Student: One lysine, on a loop of this RidA family protein from Pseudomonadota, meets both chains of an antibody Fv. Here are the sequences, each chain numbered sequentially rather than by an antibody scheme.

Target: MRSMEVDMIRTLETDKAPKPLSAYAQGIEIPPGHRVVHVSGQVGVTLDGQIPADPARQHELAWENALAVLAAAGMDHTHIVDAHCYITERSHLGIYRATRDRFLKGHRPAATLLIVAGLADERLVVEVDLVAAAGAAGPAT

Starting Fv: VH: EVQLQQSGAELVKPGASVKLSCTASGFTLSRYFIHWVKQRPEQGLEWIGRIFAETGETRYDPKFQGKATITADTSSNSAYLQVSSLTSEDTAVYYCARQSSIIEIMAYWGQGTSVTVSS VL: DIQMTQTTSSLSASLGDRVTISCRASQDISKNLNWYQQKPDGTVKLLIYYASKLQSGVPSRFSGSGSGTDYSLTISNLEQEDVATYFCQQDYDYLYTFGGGTKLEIK

In silico complex, binder last:
């Protein structure tokens, strides 16, 4: 008899691939029955369209904006299963790590960081997109 | 003017259950995580758990699993805490708190509800 | 589980003093540390989040600092309304753990 329960989201680990070099998981499995949210790439811009010159402030805003979108779906950082971050300057790796660690609060999703040639506006230094998931908690929503 | 209004003090017997309410004004409760926190007399604060009312999703501290049940009713803009199988250890003030959406912290607190378990 | 320790349970100071309240985590919590004020009437307010960020509407005489396992709350120019119990709280893992509290009195 197959279970009718929604299985828990799983962190995947294997000795047959390199161990993570920082605070991320090798993989995350989303079992059947979870609702899934994709957050479009968020950049370091204020609600009224201002782009701060300070890279640290842009990183903070990108994560704040991404989490605000998750909150609209009744999710927070604990529901993140995958985080993609795109930065334009290798010298910003410290800002990236500090900001990621602040907003993830010890939560370890799957993650990708890329150093890219640029973003849609040349003043932008960071973009973040997320995938999040939650198990059903009562009637299928 | 975000406010959380909690139900009045309770005097209850050991072995019974109690259900406490937390009603939101100035915001739609179902769009936020609502937390419950316990404080025994002359003791510190203990996190019990949280709910997102729109989906019914809950998370509990393991020590309250099976002891506490958090629910919500979107039509009354209220969250509830039920504490079962009451003992003297359950005599406490119980707080509800709303999580801030962006910083994910218990930013807005109710006034607390006193529960006294006496034989 | 992450344990939070406030070794000073009670503290007396004079009006106008600078007071520092300490909090230690059992492991590195990466500045995921919040401070709450509980007034004698039971009212609880968030003061500081992410170790040092001041919550909206909180007087600037309150400040927070620290990293790793060691954190502190500082109240400069102590006022009568600051009579309260102060709790630290970590939100680094999936649980929320409070320190035991530090009761501040004015002598």
């Amino acid at each position: 008899m197959r279970s009718m329960e929604v299985d828990m989201i799983r962190t995947l680990e294997t000795d047959k691939a390199p161990k993570p070099l920082s605070a991320y998981a090798q993989g995350i499995e989303i079992p059947p029955g979870h609702r899934v949210v994709h957050v479009s790439g968020q950049v370091g811009v204020t609600l009224d369209g201002q782009i701060p010159a300070d890279p640290a402030r842009q990183h903070e805003l990108a994560w704040e904006n991404a989490l605000a979108v998750l909150a609209a779906a009744g999710m927070d950082h604990t529901h993140i299963v995958d985080a993609h971050c795109y930065i334009t300057e290798r010298s910003h790796l410290g800002i990236y790590r500090a900001t990621r660690d602040r907003f993830l609060k010890g939560h370890r999703p799957a993650a990708t960081l890329l150093i890219v040639a640029g973003l849609a506006d040349e003043r932008l230094v960071v973009e973040v997109d997320l995938v999040a998931a939650a198990g059903a908690a009562g009637p299928a929503t | 003017e975000v406010q959380l209004q909690q139900s009045g003090a309770e005097l209850v017997k050991p072995g019974a259950s109690v259900k406490l309410s937390c009603t939101a004004s100035g915001f739609t409760l179902s769009r936020y995580f609502i937390h419950w926190v316990k404080q025994r007399p002359e003791q510190g604060l203990e996190w019990i758990g949280r709910i997102f009312a729109e989906t019914g999703e809950t998370r509990y501290d393991p020590k309250f699993q099976g002891k506490a049940t958090i629910t919500a009713d979107t039509s009354s803009n209220s969250a509830y805490l039920q504490v079962s199988s009451l003992t003297s250890e359950d005599t406490a003030v119980y707080y509800c708190a709303r999580q801030s959406s962006i910083i994910e912290i218990m930013a807005y607190w109710g006034q607390g509800t006193s529960v006294t378990v006496s034989s | 589980d992450i344990q939070m320790t406030q070794t000073t349970s009670s503290l007396s100071a004079s009006l106008g003093d600078r007071v520092t309240i300490s909090c230690r985590a059992s492991q590195d919590i990466s500045k995921n540390l919040n401070w709450y004020q509980q007034k004698p009437d039971g009212t609880v307010k968030l003061l500081i989040y992410y170790a040092s960020k001041l919550q909206s509407g909180v007087p600037s005489r309150f400040s927070g600092s620290g990293s790793g396992t060691d954190y502190s709350l500082t109240i400069s120019n102590l006022e009568q309304e600051d009579v309260a119990t102060y709790f630290c709280q970590q939100d680094y893992d999936y649980l929320y753990t409070f320190g035991g509290g530090t009761k501040l009195e004015i002598k």

What surrounds that lysine?

Tutor: Target K105 forms a salt bridge with light-chain D91, lies against light-chain N32 and Y92, and has a backbone hydrogen bond with heavy-chain I103. Nearby, the heavy chain covers the target stretch from G74 to H79. All structures here are computed, and each swap's effect is deduced from the modelled interface, not measured.

Student: What does heavy-chain R31K/S101V with light-chain N32H do?

Tutor: It brings a large predicted loss, so the starting design remains the running best. Originally, light-chain N32 rests on target K105, heavy-chain S101 grazes target A71, and heavy-chain R31 has no consistent partner. The mutant cannot be placed reliably, and no single swap can be blamed.

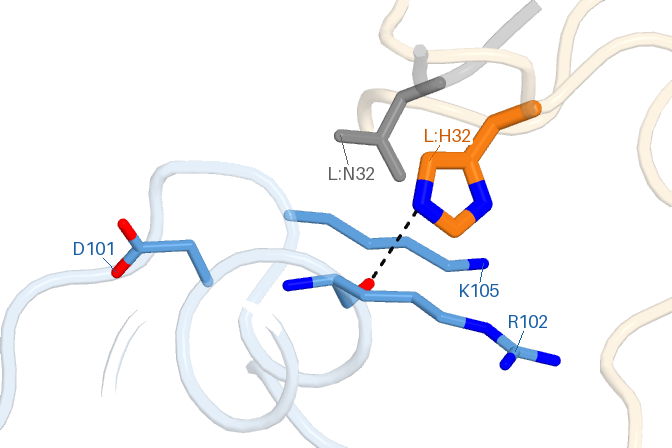
Light-chain N32H beside target D101, R102 and K105, with the old side chain gray, the new one orange and the target's residues blue. Only one of the repeated predictions is pictured each time, with dashes for its possible hydrogen bonds; the description keeps to bonds found in a majority of the models.

Student: And heavy-chain F52H/I102V with light-chain Q55H?

Tutor: This mutant is expected to enhance affinity and becomes the running best. The contacts don't show why. Either ring at heavy-chain 52 covers target G74, either branched side chain at heavy-chain 102 meets target E64, and light-chain 55 makes no lasting contact before or after.

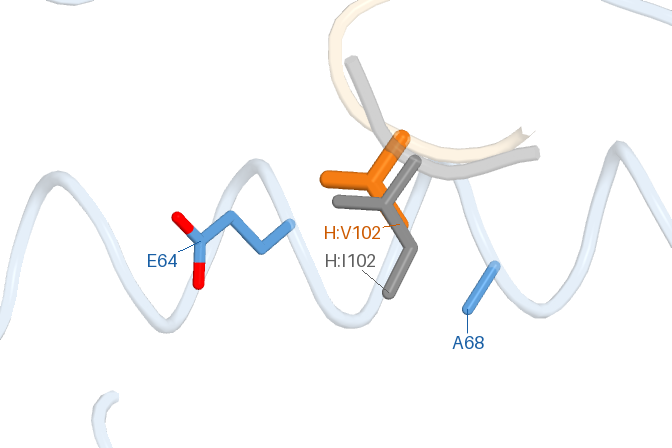
Heavy-chain I102V with target E64 and A68.

Student: Building on that, how does heavy-chain E104N, in CDR-H3, fare?

Tutor: It gives a predicted gain and joins the running best. The glutamate hydrogen-bonds to target H77 but sits close to target D76, another negative charge. Neutral asparagine keeps a hydrogen bond to H77 and the backbone bond with target K105, probably while relieving that repulsion. Heavy-chain V102 also gains packing against L67 and A68 on a target helix.

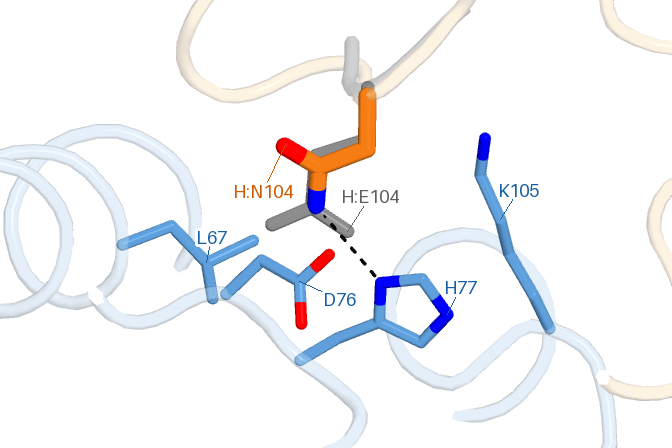
Heavy-chain E104N among target L67, D76, H77 and K105.

Student: What about light-chain Y50Q, in CDR-L2?

Tutor: Predicted affinity is essentially unchanged, so the tyrosine stays. Both residues lie against target R102, and glutamine adds a hydrogen bond to it. Other changes may cancel out: for example, light-chain K53 gains a salt bridge to target E60, while heavy-chain N104 loses its backbone bond with target K105.

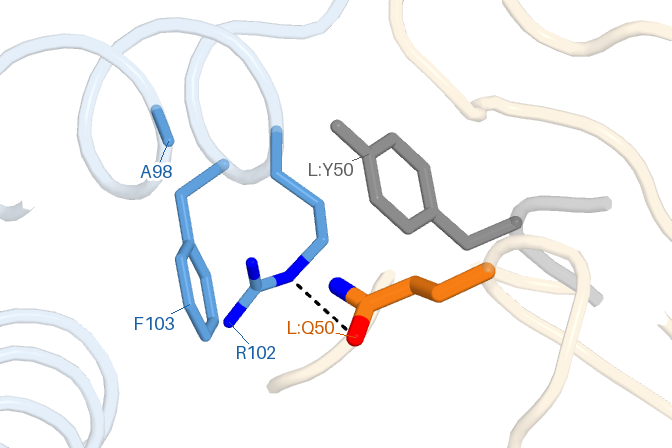
Light-chain Y50Q near target A98, R102 and F103.

Student: How does heavy-chain H52F/N104H compare?

Tutor: It is expected to reduce affinity sharply and is dropped. The restored phenylalanine still covers target G74. Histidine at 104 still bonds to target H77, but presses against target L67 and D76 and lacks the backbone bond with K105. Heavy-chain V102 loses target L67 and A68. Crowding by the larger residue at 104 is plausible, though this mutant doesn't separate the swaps.

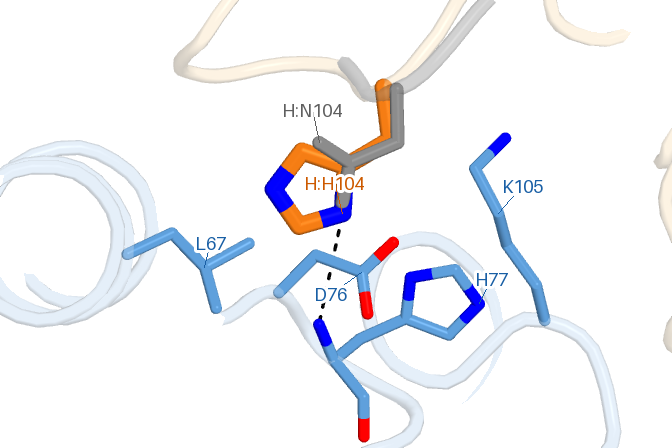
Heavy-chain N104H among target L67, D76, H77 and K105.

Student: And heavy-chain Q99Y, at the start of CDR-H3?

Tutor: That is a predicted loss, so glutamine stays. In the running best it hydrogen-bonds to target D76, whereas tyrosine only brushes target H77. Heavy-chain R50 also loses its bond to target T78, and heavy-chain V102 its packing on target L67 and A68. The rigid ring probably cannot put a donor where the flexible amide does.

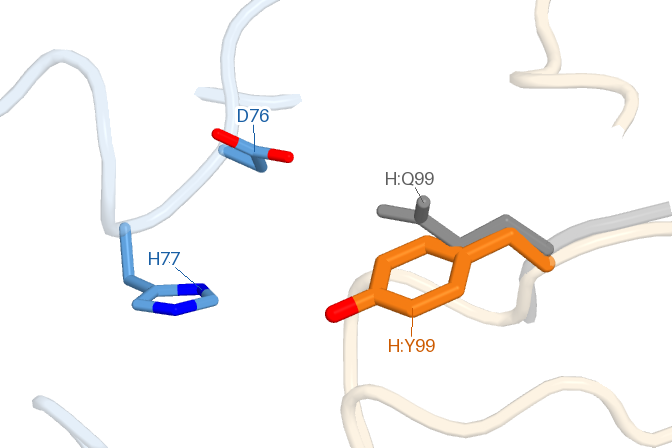
Heavy-chain Q99Y beside target D76 and H77.

Student: What happens with light-chain D91P, in CDR-L3?

Tutor: A large predicted loss rules it out. Aspartate pairs its negative charge with target K105, and with proline no dependable binding arrangement emerges. Losing the salt bridge is a likely cause, although proline may also distort the loop.

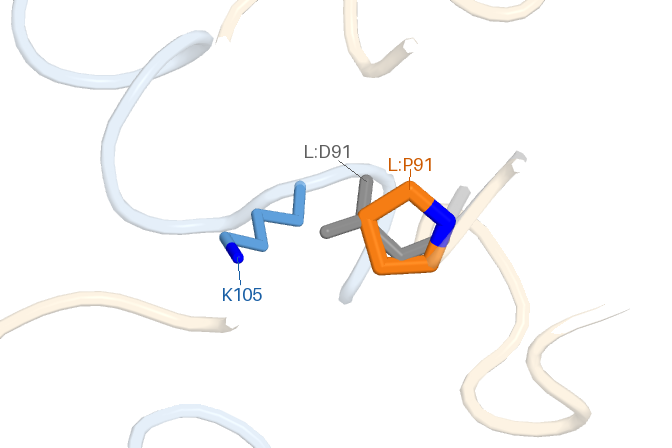
Light-chain D91P by target K105, overlaid on the running best's pose.

Student: How about heavy-chain F33L/Q99R?

Tutor: The pair is expected to reduce affinity greatly, and neither swap is kept. Heavy-chain F33, in CDR-H1, lies across target G74, M75, D76 and H79, while heavy-chain Q99 bonds to that same aspartate. Arginine might seem suited to an acid, but the mutant's placement is too uncertain to show any pairing.

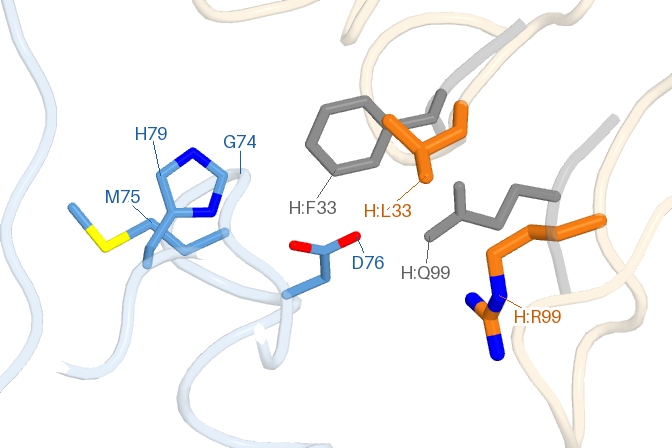
Heavy-chain F33L/Q99R overlaid on the running best's pose, with target G74, M75, D76 and H79.

Student: And heavy-chain F33K with light-chain Y94M?

Tutor: Here too the predicted loss is large, and the running best stands. A flexible, charged side chain replaces the heavy-chain ring, and methionine replaces a tyrosine that leans on target T78 and hydrogen-bonds to target H107. Either could matter, and there is no trustworthy complex to inspect.

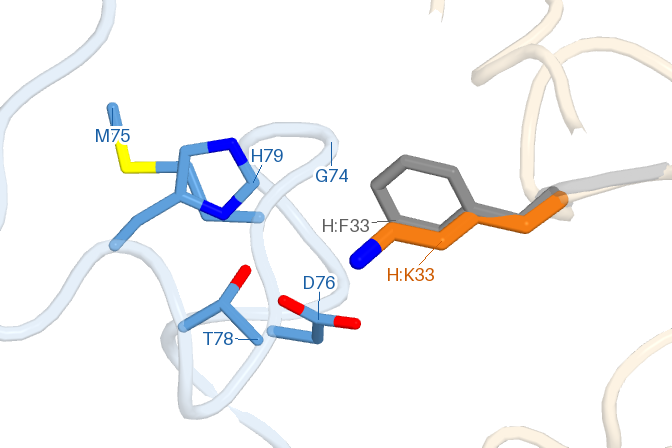
Heavy-chain F33K superimposed on the running best's pose, with target G74, M75, D76, T78 and H79.

Student: What does heavy-chain V102T/I103S do in CDR-H3?

Tutor: It is expected to reduce affinity steeply and is set aside. Valine nestles against target E64, L67 and A68, while threonine merely skims E64, L67 and F103. The antibody shifts, and heavy-chain positions 103 and 104 both lose their backbone bonds with target K105. Nonpolar side chains may help seat this loop, though each swap's share is unknown.

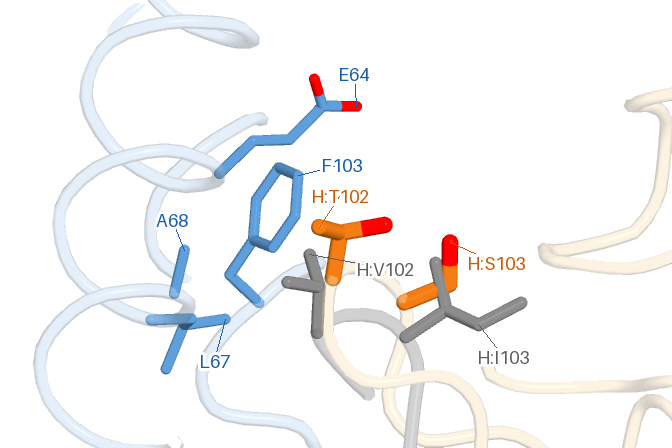
Heavy-chain V102T/I103S near target E64, L67, A68 and F103.

Student: What about heavy-chain F33L alone?

Tutor: By itself it causes a large predicted loss, so phenylalanine stays. Without the ring over target G74, M75, D76 and H79, the antibody has no convincing placement. Leucine is also nonpolar, which suggests that hydrophobicity alone is not enough here.

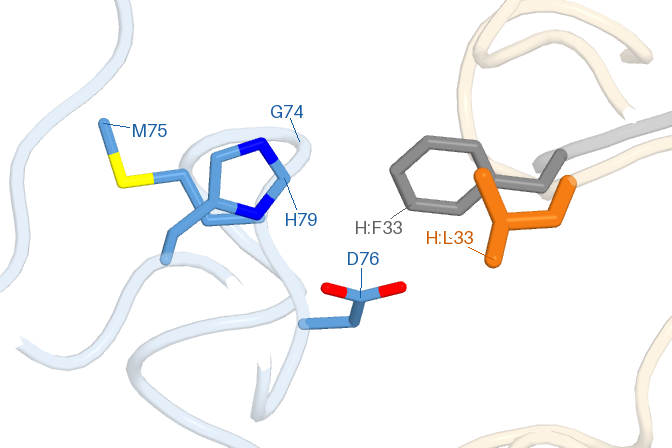
Heavy-chain F33L with target G74, M75, D76 and H79.

Student: And heavy-chain F33W?

Tutor: Tryptophan is expected to reduce affinity, though less than leucine, and is not kept. It retains target H79 but gives up G74, M75 and D76, and the CDR-H3 backbone bonds with target K105 disappear. An aromatic ring seems useful, with phenylalanine's size apparently the better fit.

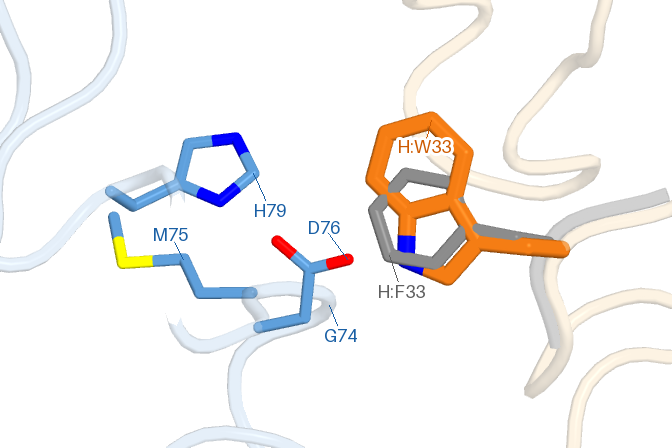
Heavy-chain F33W beside target G74, M75, D76 and H79.

Student: How does heavy-chain F33L fare alongside light-chain Y92S?

Tutor: The result is a large predicted loss, leaving the running best unchanged. Serine removes a ring that rests on target K105 and G106, and the mutant's position is unresolved. Since F33L is already so costly, we learn little about Y92S.

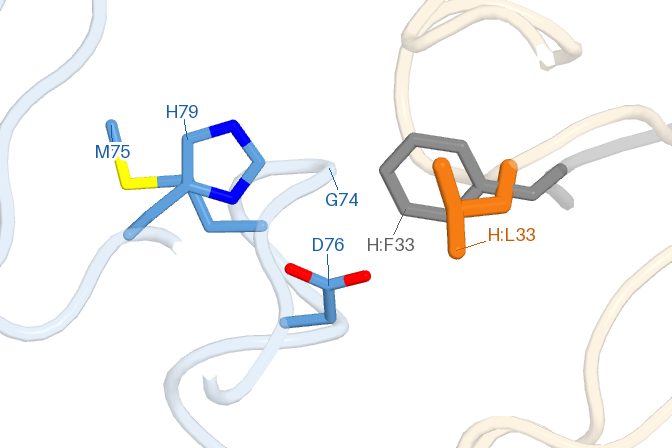
This mutant's heavy-chain F33L swap near target G74, M75, D76 and H79.

Student: What about heavy-chain F33Y/R50K/H52Y?

Tutor: Together they are expected to reduce affinity severely, and none is carried forward. Heavy-chain R50, in CDR-H2, forms a salt bridge with target D76 and a hydrogen bond to T78, while both original rings touch target G74. Each swap preserves a ring or a charge, yet no reliable complex results. Altered shapes around one small patch may be responsible.

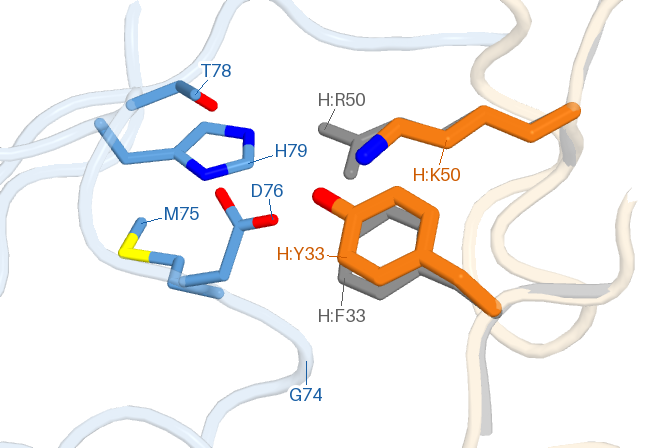
Heavy-chain F33Y/R50K overlaid on the running best's pose, with target G74, M75, D76, T78 and H79.

Student: And heavy-chain Q99A with light-chain K53A/D91F?

Tutor: That mutant shows a large predicted loss and is discarded. It removes the side chains that hydrogen-bond to target D76 and pair with target K105. Taking light-chain K53 away from target R102 could ease repulsion, but also sacrifices packing. With no settled structure, these effects cannot be untangled.

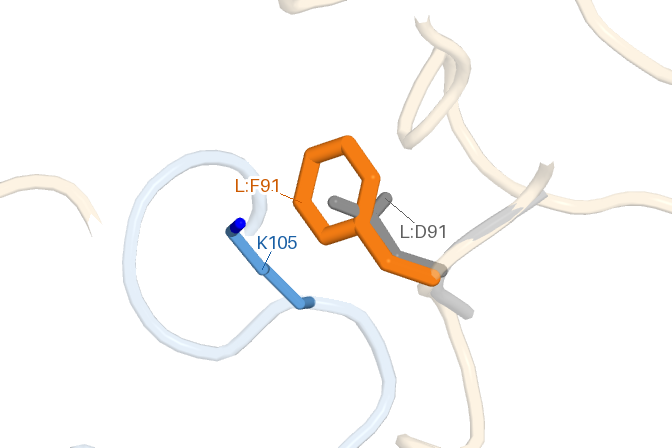
Light-chain D91F by target K105, superimposed on the running best's pose.

Student: What does heavy-chain S101T with light-chain L95P do?

Tutor: It yields a predicted gain and becomes the running best. Threonine, with its extra methyl group, rests against target A71, where serine has no stable contact. Neither residue at light-chain 95 steadily touches the target, but light-chain Y92 gains a backbone-to-backbone hydrogen bond with target G106, perhaps because proline reshapes CDR-L3. Meanwhile, heavy-chain R50 loses its links to target D76 and T78, and heavy-chain R59 its bond to T78. Neither swap can take sole credit.

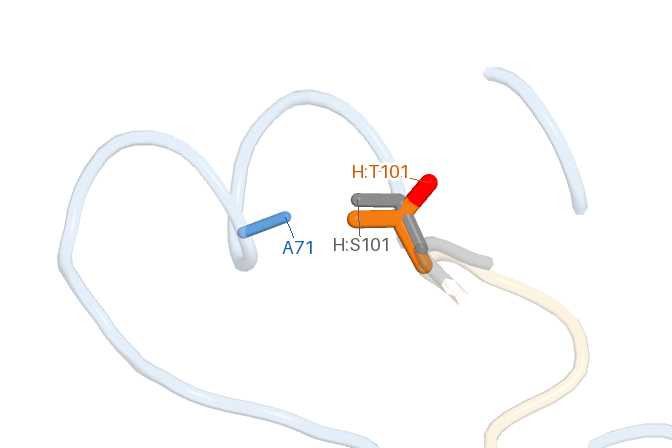
Heavy-chain S101T beside target A71.

Student: Which design comes out best overall?

Tutor: The one carrying heavy-chain F52H/S101T/I102V/E104N and light-chain Q55H/L95P. It represents a large predicted gain over the start, with a confidently modelled interface.

Final Fv: VH: EVQLQQSGAELVKPGASVKLSCTASGFTLSRYFIHWVKQRPEQGLEWIGRIHAETGETRYDPKFQGKATITADTSSNSAYLQVSSLTSEDTAVYYCARQSTVINIMAYWGQGTSVTVSS VL: DIQMTQTTSSLSASLGDRVTISCRASQDISKNLNWYQQKPDGTVKLLIYYASKLHSGVPSRFSGSGSGTDYSLTISNLEQEDVATYFCQQDYDYPYTFGGGTKLEIK

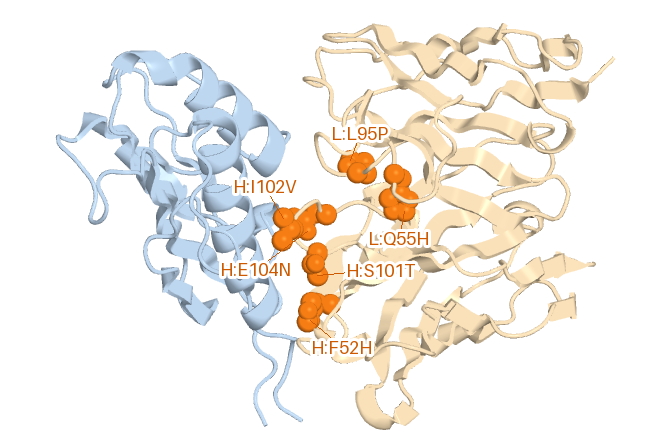
The whole final complex, with the target pale blue, the antibody pale orange and side chains that differ from the start as orange spheres.

Student: So what does this target want from a binder?

Tutor: The predictions favor phenylalanine at heavy-chain 33, lying over target G74 to D76 and H79, and aspartate at light-chain 91, paired with target K105. Around target D76 and H77, they favor neutral amides, glutamine at heavy-chain 99 and asparagine at 104. Heavy-chain T101 and V102 offer compact packing along the target helix from E64 to A71, and heavy-chain I103 keeps a backbone bond with target K105, although support for these residues, as for light-chain P95, comes only from combined swaps. Light-chain 50 accepts tyrosine or glutamine.

The predictions argue against an acid at heavy-chain 104, tyrosine at heavy-chain 99, leucine or tryptophan at heavy-chain 33, proline at light-chain 91, and making heavy-chain 102 and 103 polar together.